# Nanobody design against a DUF6881 protein

The target is a DUF6881 domain-containing protein from Aeromicrobium choanae.

Target sequence: MRHLQVRWSHGSTDHQVMLYSEIDNDGYEIRKVDEYANGRLDLAGEGIETGSTGLGTERIPPMEEINVDPQSRAAPLDPVEFEQIWDRAKAWFDLP

Starting nanobody, numbered sequentially along the chain: EVQLVESGGGLVQAGGSLRLSCVASGITFRYSRMAWYRQPPGNERDWVATISSGSPEYADSVKGRFTVSRDNAKNTLYLQMNSLEPEDTATYYCWDQRNWIWGQGTLVTVSS

The two are predicted to dock like this:
């Protein structure tokens, strides 16, 4: 199990600025939180999908492939930090 | 599996127009966040435009000249490029954010 965060640098007020992913040992995304410039969160995983957010269906590439794009910056994410982000996203939607 | 295939690139004179297509398979296109990127020769890949459930977004260098659109019935993403300039010369890639999948690219060459 690994966790990944990705930051984008482009400038619309309703654009996605961050992505947070939990990836299983086979390389598939099993939980995701999308964060937008206005502070809105969307989530996918554990049978939940909000907004236009959904889990990928292909293996997630290594960070170095993601980072070929200079407008994205992928980095490892601490599992505890991911859980905090996941819990914040659930709270945004008043989910248990 | 997800596949993205670009087409429509070619040689065009400055001031001309081209329309690129990207046909997607293996995704639910209606819900996807899709983008166009371009890679000028010898340079890094640059973001061009993004389309999702909201309004399309454009890089400043292409605003007013390029229009991204999609046809969900055909699983096809389009990039209409008008008023082309030599600095628009690049390989253009479509991109599916959910799956981090890139197409193979289509070359656009703008001559002066």
């Amino acid at each position: 199990m690994r966790h990944l965060q990705v930051r984008w640098s482009h400038g619309s007020t309703d654009h996605q600025v961050m992505l947070y992913s939990e990836i299983d040992n086979d390389g598939y995304e099993i939980r995701k939180v999308d964060e937008y410039a206005n502070g809105r969160l969307d989530l996918a995983g554990e049978g939940i999908e909000t907004g236009s957010t959904g889990l990928g269906t292909e293996r997630i590439p290594p960070m170095e492939e993601i980072n070929v794009d200079p407008q994205s910056r992928a980095a490892p994410l601490d599992p505890v930090e991911f859980e905090q982000i996941w819990d914040r996203a659930k709270a945004w939607f008043d989910l248990p | 599996e997800v596949q993205l295939v670009e087409s429509g690139g070619g040689l065009v004179q400055a001031g001309g127009s081209l329309r690129l297509s990207c046909v997607a398979s293996g995704i639910t296109f209606r819900y996807s966040r899709m983008a166009w990127y371009r890679q000028p020769p010898g340079n890094e890949r640059d973001w061009v435009a993004t389309i999702s459930s909201g309004s399309p977004e454009y890089a400043d260098s292409v605003k007013g000249r390029f229009t991204v659109s999609r046809d969900n019935a055909k699983n096809t993403l389009y990039l209409q490029m008008n008023s082309l300039e030599p600095e628009d010369t690049a390989t253009y890639y479509c991109w599916d954010q959910r799956n981090w999948i890139w197409g193979q690219g289509t070359l656009v060459t703008v001559s002066s």

All structures and binding effects described here are computed predictions, not measurements.

## The CDR3 tip and its neighbors

Step 1 makes three substitutions in the nanobody: S53E, E57D and N99Q. In CDR2, S53 grazes target S52, while E57 hydrogen-bonds to target S12 near the like-charged D14. In CDR3, N99 hydrogen-bonds to the target's T57 side chain and the backbone of T57 and E58. Predicted binding is essentially unchanged, so the starting design remains the incumbent, the best so far. The variant docks differently, with E53 against target H15, D57 against target Q71 and Q99 only skimming the target's 52–57 loop. The shifted pose makes the individual substitutions hard to judge.

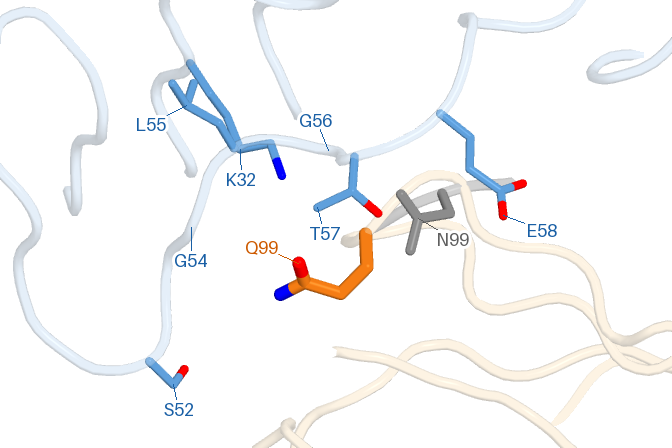
N99Q near target K32, S52 and G54–E58, with the old side chain gray, the new one orange and target residues blue. These views use one predicted model apiece and draw its polar contacts as dashes; a bond that most other predictions lack is treated as absent in the text.

Step 2 tests W100F in CDR3, where the tryptophan nestles among target V6, W8, I60, P61 and I66. The substitution is predicted to make little difference to binding and is not kept. F100 retains target I60, P61 and I66 and exchanges V6 and W8 for L19. This hydrophobic patch apparently accommodates either aromatic ring.

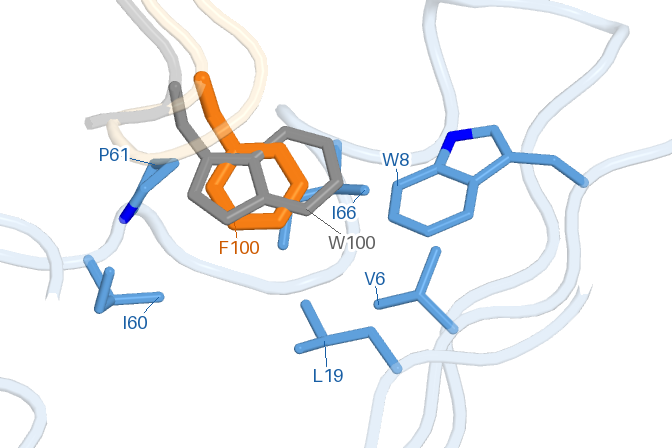
W100F among target V6, W8, L19, I60, P61 and I66.

Step 3 combines Y31F, N99T and I101L. Y31 in CDR1 brushes target S52, N99 bonds to target T57 and E58, and I101 rests against that same E58. The combination is predicted to impair binding, and the incumbent stays. The variant cannot be placed reliably, so its contacts are unknown. Losing the asparagine amide is a plausible cause, but this step cannot separate the substitutions.

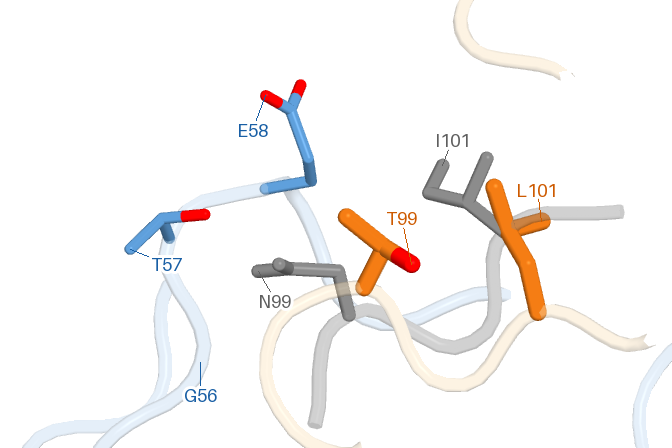
N99T and I101L beside target G56, T57 and E58.

Step 4 introduces G26S, R33Q and E57Y. In CDR1, G26 has only glancing contact with target T57, as does R33 with target Q16 and Y36; E57 bonds to target S12. Binding is predicted to stay about level, and none is retained. S26 makes no lasting contact, Q33 grazes target H15 and Q16, and Y57 lies against target H10, S12 and H15. Elsewhere, binder E44, W47 and Q97 lose contacts, perhaps offsetting what the new ring provides.

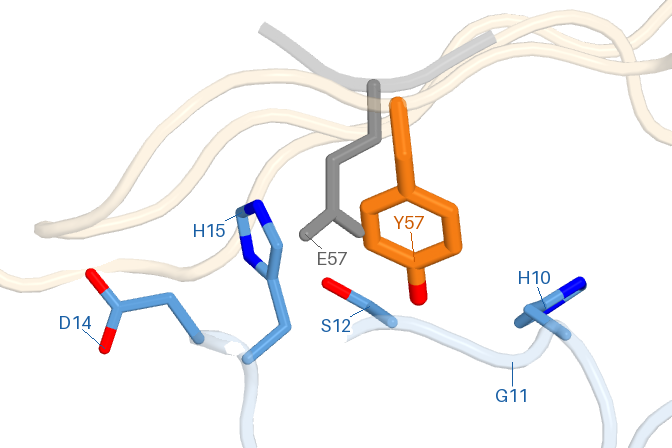
E57Y near target H10, G11, S12, D14 and H15.

Step 5 takes I101L alone, replacing the isoleucine that leans on target E58. It proves neutral for predicted binding and is set aside. The leucine has no consistent contact with the target, which suggests that the original one contributes little.

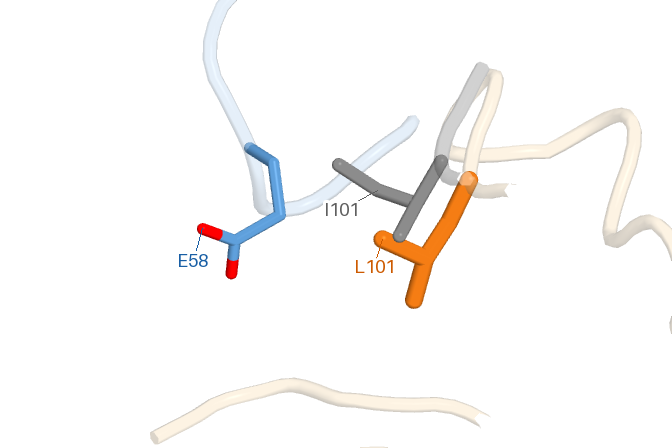
I101L beside target E58.

Step 6 brings together E57S, N99A and W100I. The old residues supply, respectively, the bond to target S12, the bonds to target T57 and E58, and the ring in the hydrophobic patch. Together the substitutions are predicted to impair binding, and they are discarded. No dependable pose emerges. Alanine cannot make side-chain hydrogen bonds and isoleucine fills less space than an aromatic ring, so either could be responsible, as could the serine.

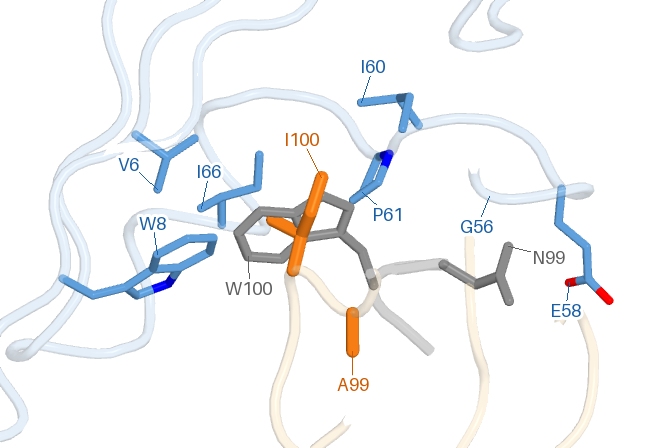
W100I and N99A with target V6, W8, G56, E58, I60, P61 and I66.

## CDR1, CDR2 and the target's strands

Step 7 isolates Y31F, removing the hydroxyl from a residue that just reaches target S52. No real change in binding is predicted, and the incumbent stands. F31 makes the same faint contact. Since Y31F and I101L are each neutral alone, the loss in step 3 probably comes from N99T, unless it requires the combination.

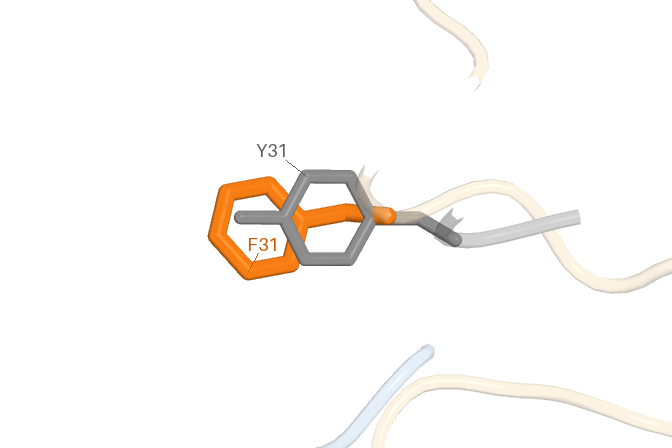
Y31F, with no target residue near enough to be drawn.

Step 8 makes S53G in CDR2, where the serine is in marginal contact with target S52. This is predicted to improve binding, and the variant becomes the incumbent. G53 itself still only grazes the target. Elsewhere, binder R33 and T50 settle against target W8 and binder W47 against target G11, while binder Q97 loses its bond to Q16 and W100 its contact with W8. Glycine permits backbone angles that serine disfavors, so the benefit may come from letting the nanobody reseat.

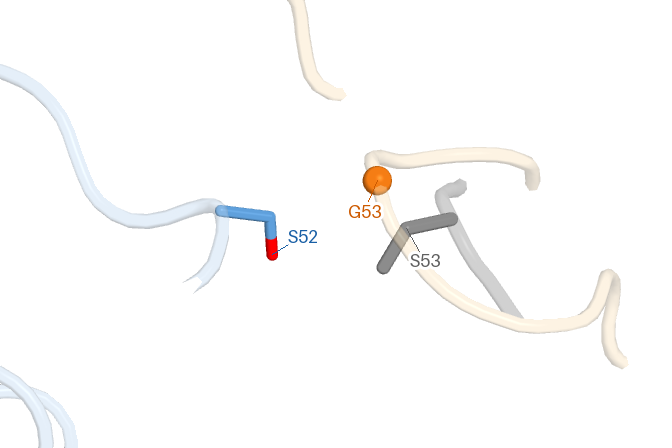
S53G near target S52.

Step 9 tries Q97R in CDR3, at a glutamine that now sits against target L19. The substitution is predicted to impair binding severely and is dropped. R97 reaches target W8 and forms a salt bridge with target D34, but binder R33 and T50 come away from W8, and binder R98 loses its backbone bond to target S52. The longer, charged side chain seems to disturb its neighbors more than the salt bridge can repay.

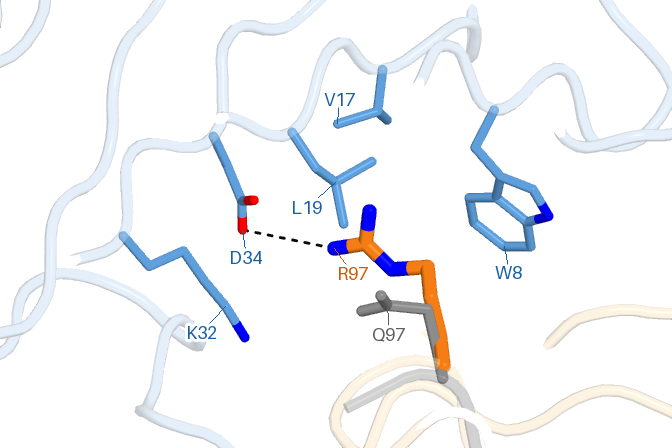
Q97R among target W8, V17, L19, K32 and D34.

Step 10 applies G26R, S52N and N99G. Binder G26 and S52 lightly brush target T57 and S52, respectively, while N99 lies along target G56 and E58 and bonds to T57 and E58. A large impairment of binding is predicted, so the incumbent holds. The variant's placement is too uncertain to give contacts. N99G removes the most substantial interactions and is the natural suspect, although it is not tested alone.

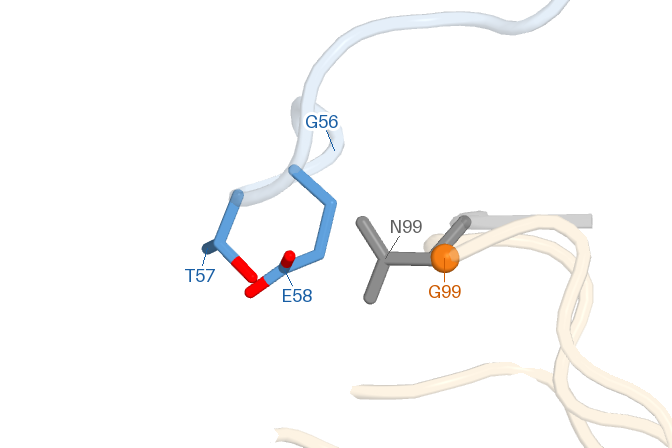
N99G near target G56, T57 and E58, with the variant overlaid on the earlier design's pose.

Step 11 makes S32Y in CDR1, where the serine has no persistent contact with the target. It is predicted to improve binding greatly and is carried into the new incumbent. Y32 hydrogen-bonds to target E49 and lies across E49, T53 and G54. Neighboring binder Y31 now bonds to target E49 and S52, and binder R98 shifts its backbone bond from target S52 to L55. Tyrosine probably succeeds by spanning a gap that serine cannot: its ring covers a glycine-rich loop, and its hydroxyl suits a carboxylate.

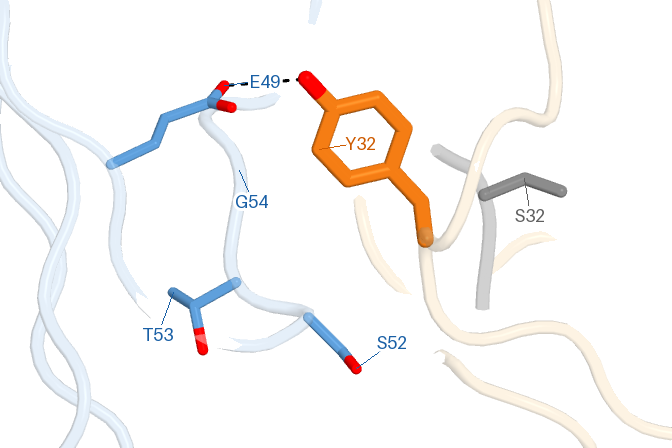
S32Y with target E49, S52, T53 and G54.

Step 12 revisits Q97R in this new setting, where Q97 touches target L19 and hydrogen-bonds to target K32. Arginine is again predicted to impair binding and is not adopted. R97 contacts target W8 and bonds to Q16, but brings its positive charge close to target K32. Binder Y37 and D46 also lose their bonds to target W8 and Q71. Both tests suggest that arginine unsettles contacts around W8, here with electrostatic repulsion added.

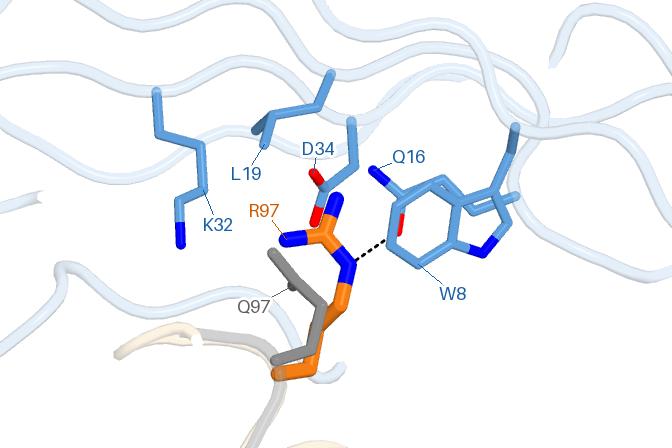
Q97R among target W8, Q16, L19, K32 and D34.

Step 13 combines Y31K, T50N and S52D. Binder Y31 bonds to target E49 and S52 and rests on G51 and S52. In CDR2, binder T50 now only skims target W8 and H10, and binder S52 skims target S52. The set is predicted to improve binding, and all three join the incumbent. K31 forms a salt bridge with target E49, bonds to the G51 backbone and keeps its own backbone bond to S52. N50 meets target W8, and D52 sits against target S52. Charge pairing and closer packing may both help, but no variant divides the credit.

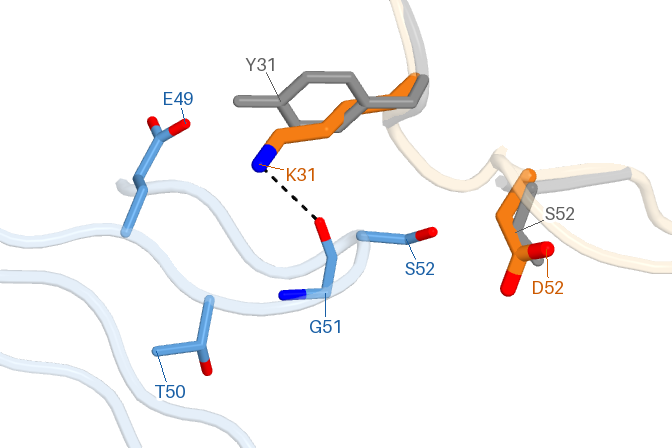
Y31K and S52D near target E49, T50, G51 and S52.

## Along the target's 49–58 segment

Step 14 tests N99Y alone, replacing the asparagine that follows target G56 and bonds to T57 and E58. Binding is predicted to be greatly impaired, and the incumbent is kept. The variant has no trustworthy pose. A bulky ring probably cannot reproduce the close backbone bonding of a small amide. Of the replacements tried here, only glutamine, also an amide, appears in a variant that holds level, and that one docks differently.

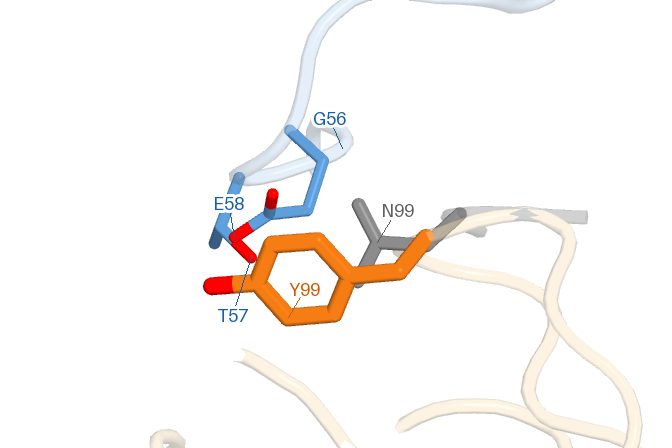
N99Y near target G56, T57 and E58, with the variant superimposed on the earlier design's pose.

Step 15 groups D52Y, E57H and N99Y. Binder D52 contacts target S52, E57 now bonds to target H10, and N99 holds target T57 and E58. This group is predicted to impair binding sharply and is left behind. Again the docking is unresolved. N99Y alone is enough for such a loss, so little can be learned about the other two substitutions.

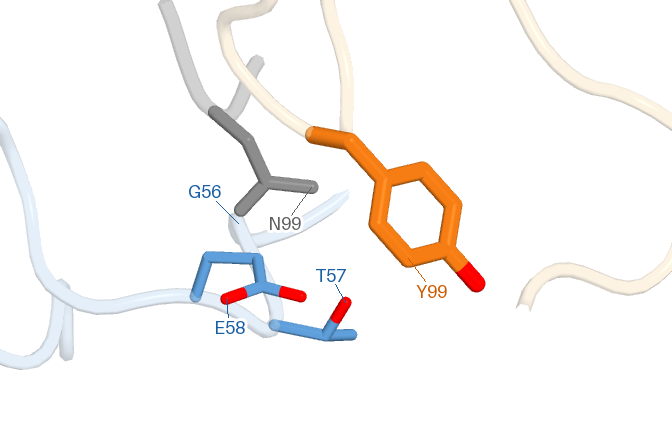
N99Y beside target G56, T57 and E58.

Step 16 makes R98W in CDR3. The arginine runs along target L55 and G56 and bonds to the L55 backbone. Tryptophan here is predicted to impair binding, leaving the incumbent in place. W98 lies against target T53 and G54, the surface that binder Y32 uses. Y32 loses its hold on target E49, and binder K31 its backbone bond to target S52. The rigid ring may be crowding CDR1 while also giving up the L55 bond.

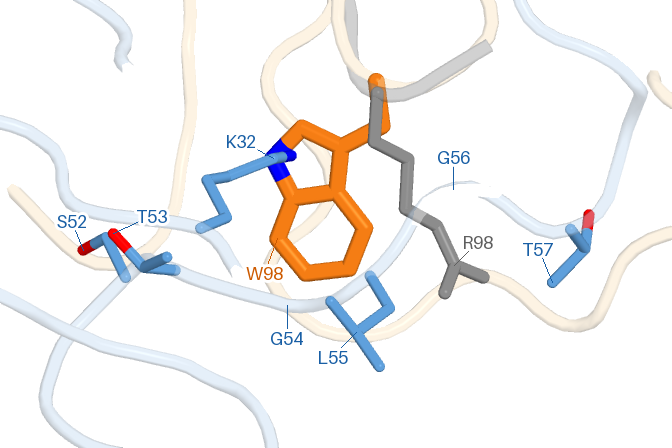
R98W with target K32 and S52–T57.

Step 17 tries R98G, removing the same side chain from target L55 and G56. The predicted result is a severe impairment of binding, so R98 stays. G98 scarcely reaches the target. Binder K31 loses its bonds to target G51 and S52, and framework V2 its bond to target E58. Taken with R98W, this suggests that a long, flexible hydrogen-bond donor steadies the target loop for neighboring binder residues.

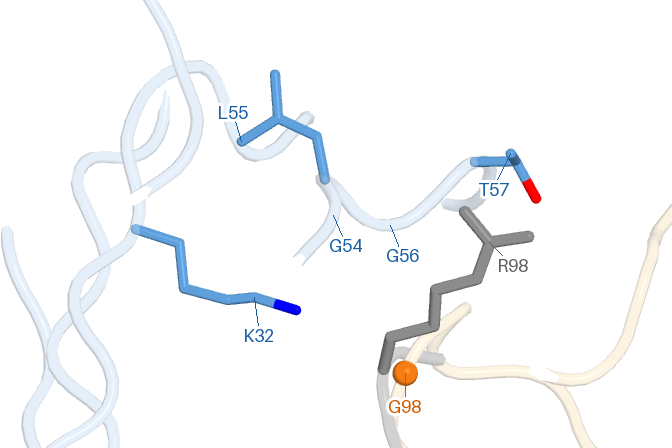
R98G with target K32 and G54–T57.

Step 18 introduces K31R, Y32Q and D52H. K31 pairs with target E49 and bonds to G51 and S52, Y32 bonds to E49 and covers T53 and G54, and D52 touches target S52. The trio is predicted to impair binding greatly and is not taken forward. R31 bonds to target S52, Q32 only brushes it, and H52 contacts target Y36 and S52. Neither R31 nor Q32 engages E49, and binder R33 loses its links to target D34 and Y36. Given step 11, removing the tyrosine is a likely contributor, though its share is not isolated.

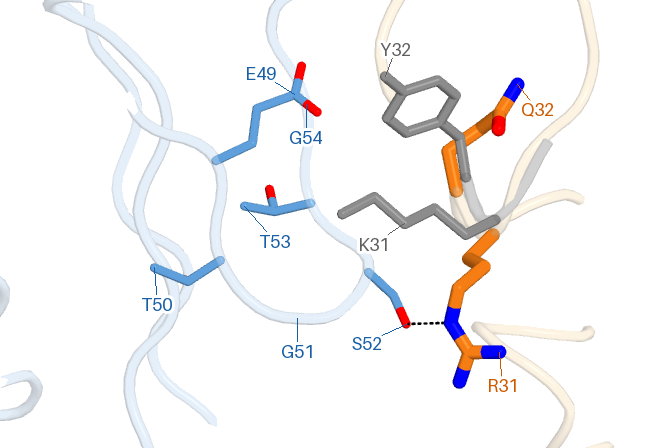
K31R and Y32Q near target E49–G54.

## The interface as a whole

The best design is the incumbent from step 13, carrying Y31K, S32Y, T50N, S52D and S53G. It is predicted to bind far better than the starting nanobody, and its interface is modelled with confidence.

Final sequence: EVQLVESGGGLVQAGGSLRLSCVASGITFRKYRMAWYRQPPGNERDWVANIDGGSPEYADSVKGRFTVSRDNAKNTLYLQMNSLEPEDTATYYCWDQRNWIWGQGTLVTVSS

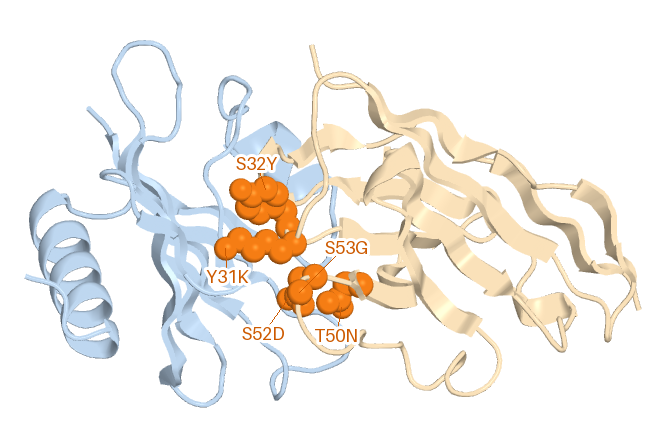
The whole final complex, with the target pale blue, the nanobody pale orange and side chains that differ from the start as orange spheres.

The predictions favor a binder that grips the target's 49–58 segment with both CDR1 and CDR3. Tyrosine at binder position 32, covering target T53 and G54 and bonding to E49, gives the clearest single gain. Binder R30 and K31 add positive charge at E49, although their separate contributions are untested. Further along, the favored residues are arginine at 98 and asparagine at 99, both bonding to exposed target backbone.

The hydrophobic patch around target I60, P61 and I66 accepts tryptophan or phenylalanine at binder position 100. Neutral glutamine suits position 97, between target L19 and K32, and glycine at 53 appears to help the nanobody seat itself. Binder R33 and W95 cover target W8, while framework residues support the target's 69–71 loop. Position 101 tolerates leucine as well as isoleucine.

The predictions argue against arginine at binder position 97, glycine or tryptophan at 98, and tyrosine at 99. Variants that shorten N99 or replace Y32 with glutamine also fare poorly, though only in combinations. A new contact, even a salt bridge, is not favored when it costs the neighboring residues their hold on the target.